# Mutating a minibinder against an LppP/LprE family lipoprotein

The target is an LppP/LprE family lipoprotein, possibly a single domain of it.

Target sequence: MEPILGKGDGCELPASAVCWLTDHPQPGIVLVEFVDTHGRPHQLVGKSAYFGGELVPTSTYPRPTTIQCTIEDINDDIATVSTWWLTGGPDRTPFIFEVRRDILGSTDRHPPSI

Starting binder: MNRRELDRRVEEVRLEVKRAEGGVAAETIAAKFDPEDRAYIVVYEVTLRSGKKALVAVFLDEEGNILRVAVK

Modelled complex:
């Protein structure tokens, strides 16, 4: 069976790690960005381990990375994705984005259990 | 803190960061709650008089107290 991504699947959303912000708390904090299907830029902040690749303070920036997501819906060429590790505000709701479905990659990682 | 209280605190901190860095402007560009550390991570982009940009990461606890500040 070909690895076709659909609703409910985990995926990797390509993004750019813009810079390493600080070493603490470990493993360190990075700023990441991408542009959604509507041309809107988004910035995300979080621990380096929450993003794809092996981001370290001595890497060159900006550099490619990925954001771990679940596909919540697909409508034609647009996928709606929700983030696994990145939450905002006190309600801890995942971020939701609309992106082109054809840029999403498969993942063998597992979503957070808690 | 609820969403309204968080938004208010994030704005208060933005103004203080702008003042502390001597900036002509500051914008909140990212925010995240980290459940492992029980802390909010907020990133401000400060525009300096020279036109250069500085990034300031502020860590807030669940009561809105500043835990850490990092300047890039």
């Amino acid at each position: 069976m070909e690895p076709i991504l659909g609703k409910g699947d985990g995926c990797e959303l390509p993004a750019s790690a813009v810079c390493w912000l600080t070493d603490h708390p470990q493993p360190g904090i990075v700023l990441v960005e991408f542009v959604d299907t509507h041309g809107r830029p988004h910035q995300l902040v979080g621990k380096s381990a929450y993003f794809g690749g092996e981001l370290v303070p001595t890497s060159t920036y900006p550099r490619p990375t990925t954001i771990q997501c679940t596909i919540e819906d697909i409508n034609d060429d647009i996928a709606t994705v929700s983030t696994w590790w990145l939450t905002g505000g006190p309600d801890r709701t995942p971020f939701i984005f609309e992106v082109r479905r054809d840029i999403l990659g498969s993942t063998d990682r597992h979503p957070p259990s808690i | 803190m609820n969403r309204r209280e968080l938004d208010r605190r994030v704005e208060e901190v933005r103004l203080e960061v702008k003042r502390a860095e001597g900036g002509v402007a500051a914008e909140t560009i990212a925010a995240k709650f980290d459940p492992e550390d029980r802390a909010y991570i907020v990133v401000y982009e400060v525009t300096l008089r020279s036109g250069k940009k500085a990034l300031v990461a502020v860590f807030l606890d669940e009561e809105g107290n500043i835990l850490r500040v990092a300047v890039k």

All structures and outcomes here are computed predictions of the interface and its quality, untested by experiment.

## R3A/F33Y

Binder R3, in the helix, grazes target loop G88–D91. F33, in strand 1, hydrogen-bonds through its backbone to target T87 and rests against R92. How do alanine and tyrosine compare with the parent (the best design so far, here the starting binder)?

Prediction: The effect is negative, so the parent stays. A3 has no steady contact, Y33 keeps the T87 bonds but shifts to target G89 and P90, and binder K32 loses its hydrogen bond to target W85. Either mutation could be responsible.

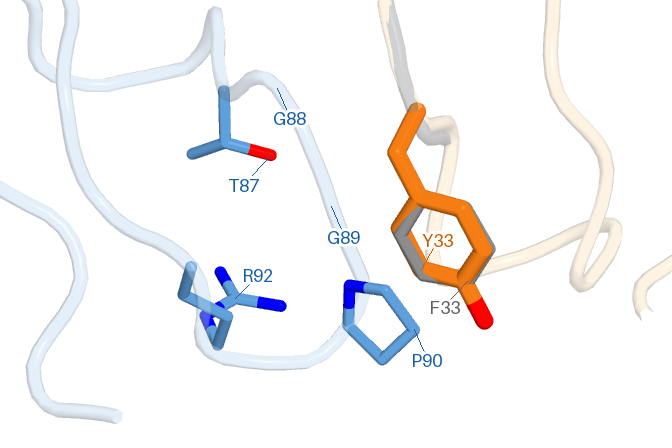
F33Y near target T87, G89, P90 and R92, with the old side chain gray, the new one orange and target residues blue. These views use one predicted model apiece and draw its polar contacts as dashes; the text goes by what most predictions agree on, which may be fewer bonds.

## E36V/F59S

Binder loop residue E36 forms a salt bridge with target K47 and a hydrogen bond with Y50. F59, in strand 3, lies against target T22, P25 and I29. What do valine and serine do?

Prediction: The effect is strongly negative, and no reliable complex emerges. Losing a charge pair and a broad hydrophobic contact together probably removes too much support.

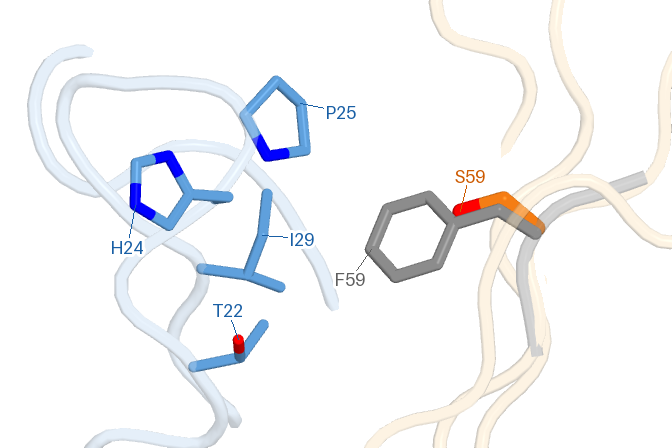
F59S, overlaid on the parent's pose, with target T22, H24, P25 and I29.

## F33E/A70H

Binder F33 meets target T87 and R92, while A70, in strand 4, touches target T22. How do glutamate and histidine fare?

Prediction: This pair has a strongly negative effect, leaving the binder's placement uncertain. Glutamate may replace the aromatic packing poorly, or histidine may crowd T22.

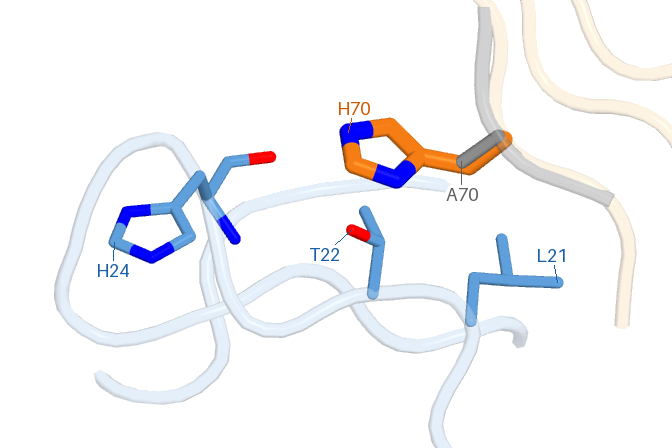
A70H, overlaid on the parent's pose, with target L21, T22 and H24.

## R3T/I41F

Binder R3 skims target G88–D91, and I41, in strand 2, sits against target I29 and V45. What follows from threonine and phenylalanine?

Prediction: A large negative effect follows, with no dependable binding geometry. A rigid ring may not fit where isoleucine does, although R3T could contribute.

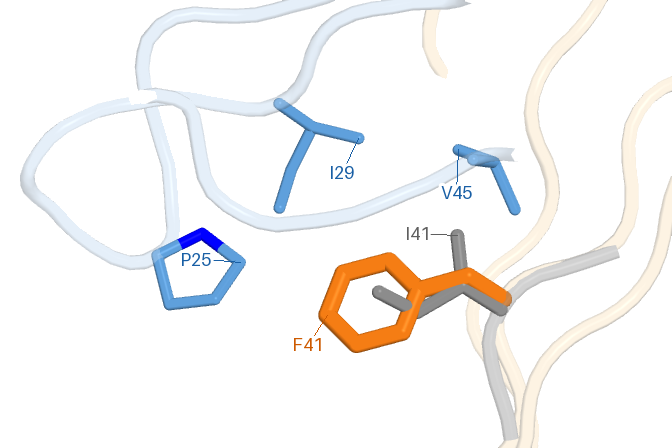
I41F with target P25, I29 and V45.

## A31V/K32S

In binder strand 1, A31 brushes target V45, T87 and F95. K32 lies along target V45, G46, Y50 and L86 and hydrogen-bonds to the W85 backbone. What happens with valine and serine?

Prediction: The effect is strongly positive, and this design becomes the parent. S32 hydrogen-bonds to the target V45 backbone, while V31 makes only glancing contact. Binder D34 gains packing against target K47 and Y50 and a hydrogen bond to Y50. Serine's small size may let the strand settle better, though its share is not isolated.

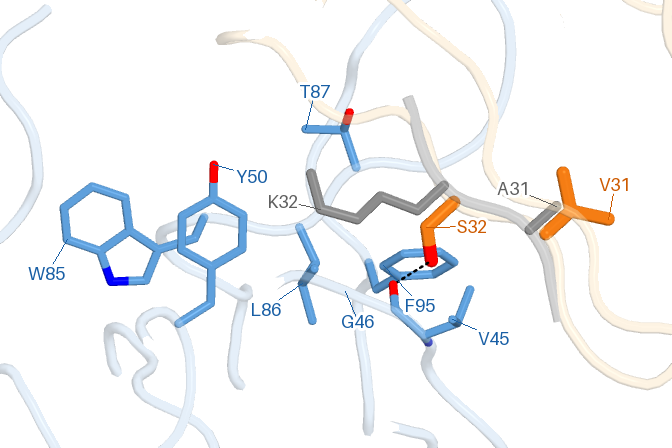
A31V/K32S with target V45, Y50, W85, T87 and F95.

## N2M/S32F

Binder N2, in the N-terminal loop, grazes target P90, and S32 bonds to the target V45 backbone. How do methionine and phenylalanine compare?

Prediction: Their effect is strongly negative. M2 has no steady partner, F32 lies against target Y50, and binder D34 stops packing against target K47. Trading serine's hydroxyl for a bulky ring is the likelier cause.

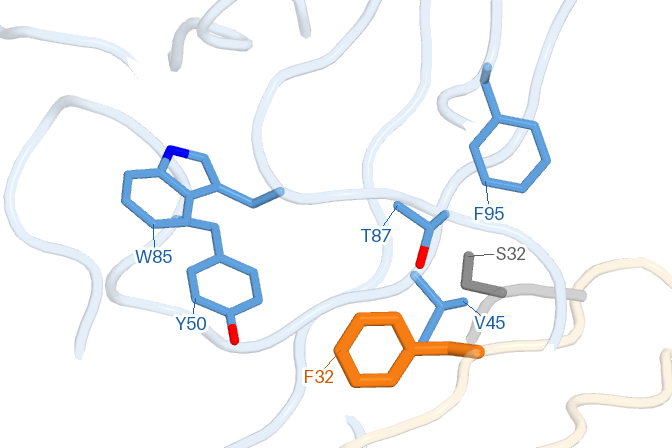
S32F with target V45, Y50, W85 and F95.

## V31L/R68H

Binder V31 lightly touches target G88 and F95, and R68, in strand 4, leans on target H24. What do leucine and histidine bring?

Prediction: The effect is about neutral, and neither is kept. L31 remains marginal and H68 only brushes H24, suggesting that these side chains contribute little.

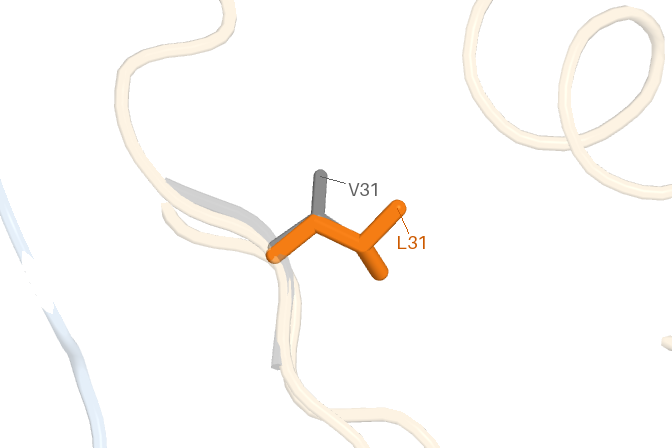
V31L, with no target residue near enough to draw.

## S32F/R68Y

Binder S32 hydrogen-bonds to target V45, and R68 rests on target H24. What if both become aromatic?

Prediction: The result is a large negative effect. Y68 keeps the H24 contact, while F32 packs against target L44, V45, L86 and F95 without the hydrogen bond. Binder A30 and D34 lose contacts, so the ring probably displaces the strand.

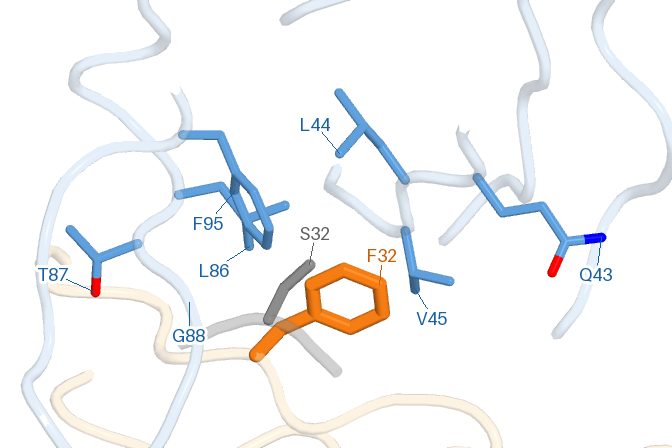
S32F with target L44, V45, L86 and F95.

## S32R/V43A

Binder S32 and strand 2 residue V43 both contact target V45. How does a design with arginine and alanine fare?

Prediction: The effect is strongly negative. R32 reaches target V45, Y50 and W85 but lacks serine's hydrogen bond, and A43 still touches V45. Binder D34 and E36 each lose a contact with target Y50, perhaps because arginine intrudes, though reduced packing at 43 may also matter.

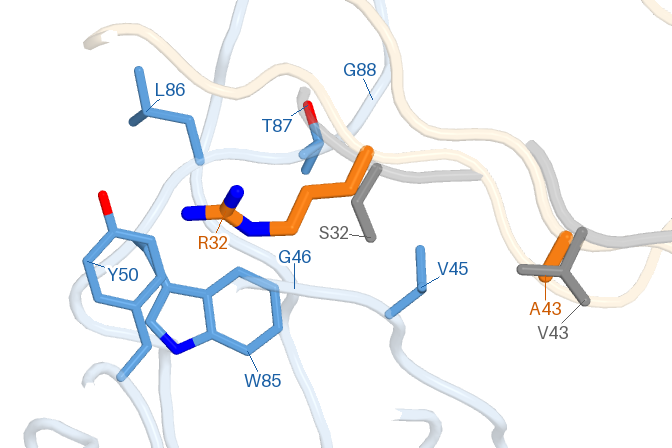
S32R/V43A with target V45, Y50 and W85.

## D34E/A57V

Binder D34, in strand 1, salt-bridges target K47 and hydrogen-bonds to Y50. A57, in strand 3, has no steady target contact. What comes of enlarging both?

Prediction: The effect is positive, making this the new parent. E34 keeps both interactions, and V57 reaches target L21. Added hydrophobic contact or the acid's longer reach could explain the gain.

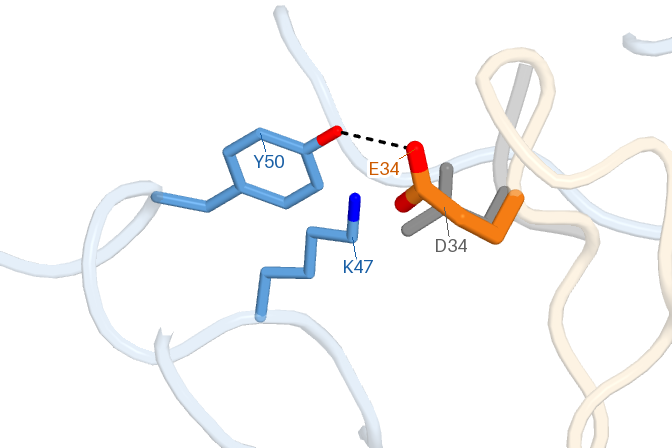
D34E with target K47 and Y50.

## I29V/L55F

Binder I29, in strand 1, touches target L31, and L55, in strand 3, touches target L21. What do valine and phenylalanine change?

Prediction: The net effect is roughly neutral, so the parent stays. V29 adds target Q43, and F55 adds target C19 and L31. These extra contacts do not explain the unchanged outcome.

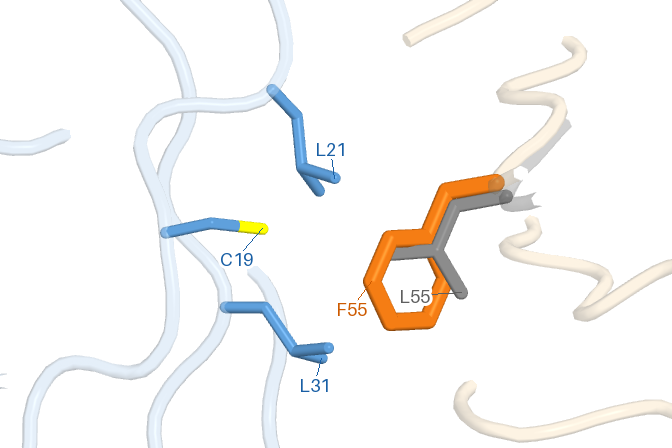
L55F with target C19, L21 and L31.

## L6M/R68A

Binder helix residue L6 rests on target G89, while R68 now only grazes target H24. How do methionine and alanine perform?

Prediction: Their effect is essentially neutral, and neither is retained. Both positions lose contact with the target, which suggests that they are peripheral.

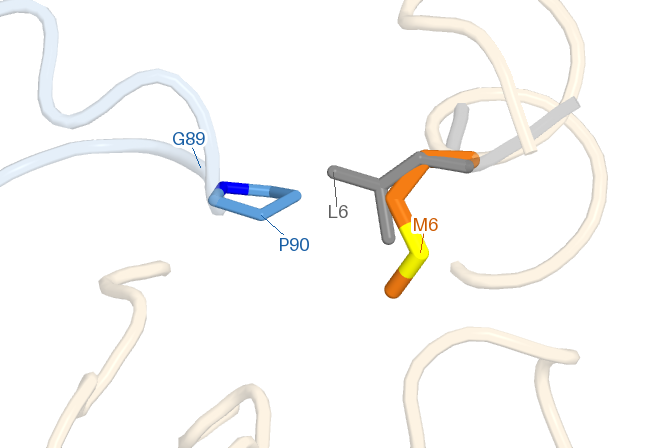
L6M with target G89 and P90.

## A30I/D37E

Binder A30, in strand 1, lies against target Q43, L44 and V45. Loop residue D37 touches target P25 and salt-bridges K47. What happens when both grow?

Prediction: A near-neutral effect leaves the parent in place. I30 trades target Q43 for F95, and E37 keeps its salt bridge, but binder E34 loses its own to K47. Gains and losses may cancel.

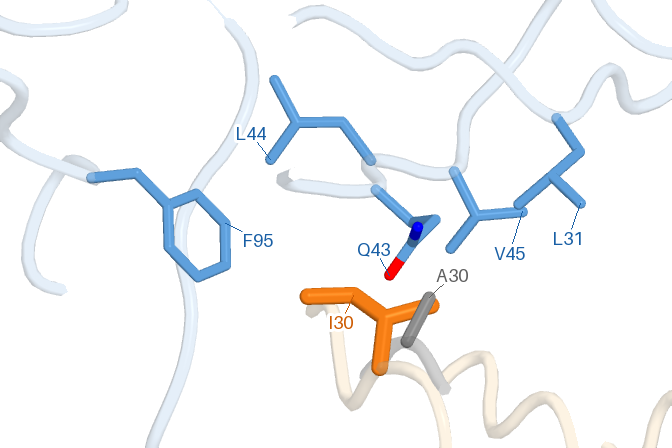
A30I with target Q43, L44, V45 and F95.

## E36D/V43N

Binder E36 pairs with target K47, and V43 sits against target V45. What do aspartate and asparagine do here?

Prediction: They have a strongly negative effect, and the binder cannot be placed reliably. Burying a polar amide against valine is probably costly, and the shorter acid may also reach K47 less well.

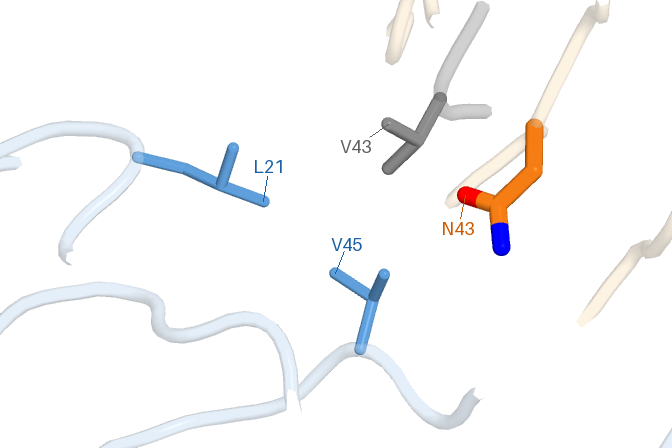
V43N with target L21 and V45.

## I29V/V57A

Binder I29 contacts target L31, and V57 contacts target L21. What results from trimming both?

Prediction: The effect is about neutral, and the parent is unchanged. V29 shifts to target Q43, while A57 scarcely reaches L21. This hints that D34E mattered more than A57V earlier, unless I29V compensates here.

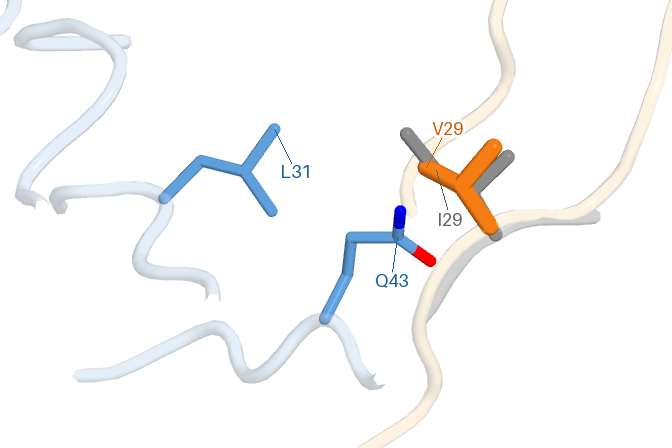
Binder I29V with target L31 and Q43.

## V31L/R38E

Binder V31 skims target V45, G88 and F95, and R38, in strand 2, sits near the like-charged target R92. How do leucine and a charge reversal fare?

Prediction: Together they are roughly neutral and are not carried forward. L31 stays marginal and E38 finds no steady partner, so the repulsion was probably minor.

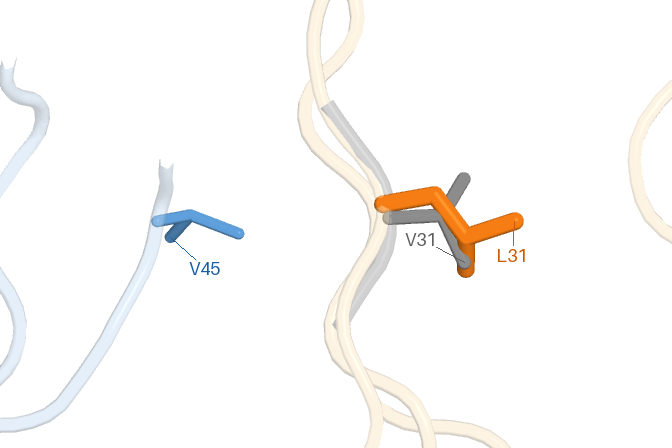
V31L with target V45.

## E34D/I41L

Binder E34 engages target K47 and Y50, and I41 rests against target I29 and V45. What is the effect of aspartate and leucine?

Prediction: It is negative. D34 keeps its Y50 hydrogen bond but lacks the K47 salt bridge, L41 keeps the same partners, and binder F33 loses a hydrogen bond to target T87. Either the shorter acid or leucine's different branching may unsettle strand 1.

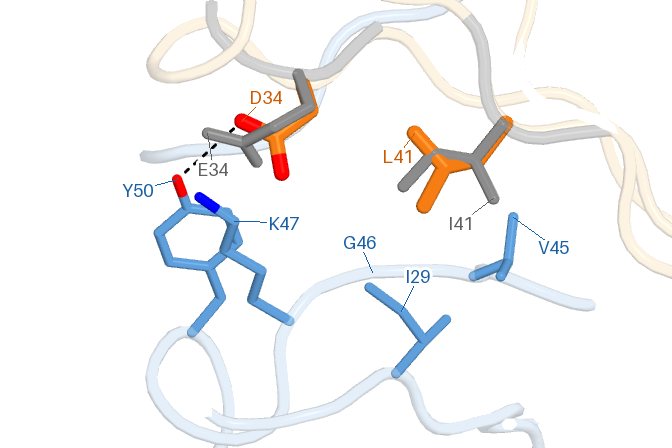
E34D/I41L with target I29, V45, K47 and Y50.

## A31V/K32S/D34E/A57V

The best design overall carries these four mutations. Their predicted effect relative to the start is strongly positive, and the interface is modelled with confidence.

Final binder: MNRRELDRRVEEVRLEVKRAEGGVAAETIAVSFEPEDRAYIVVYEVTLRSGKKALVVVFLDEEGNILRVAVK

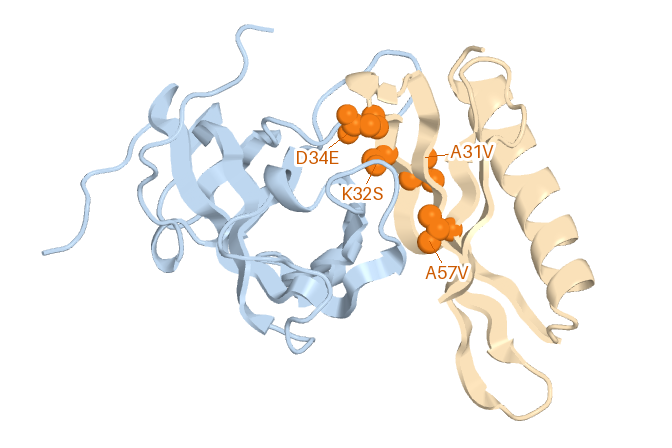
The final complex, with the target pale blue, the binder pale orange and the mutated side chains as orange spheres.

The predictions favor a binder whose first strand fits closely between target V45 and T87, with a small hydrogen-bonding serine at 32 and backbone pairing from F33. They also favor acids at binder 34, 36 and 37 around target K47, probably with glutamate at 34, which also bonds to target Y50. Hydrophobic binder residues I41, V43 and F59 cover target V45, I29 and P25, while L55 and V57 meet target L21.

Binder positions 6, 29, 30, 31, 37, 38, 55, 57 and 68 appear to tolerate the mutations tried. The clearest thing to avoid is bulk at 32. Less certainly, because mutations come in pairs, the predictions disfavor polar residues at 43 or 59, replacing F33, E36 or I41, and histidine at 70.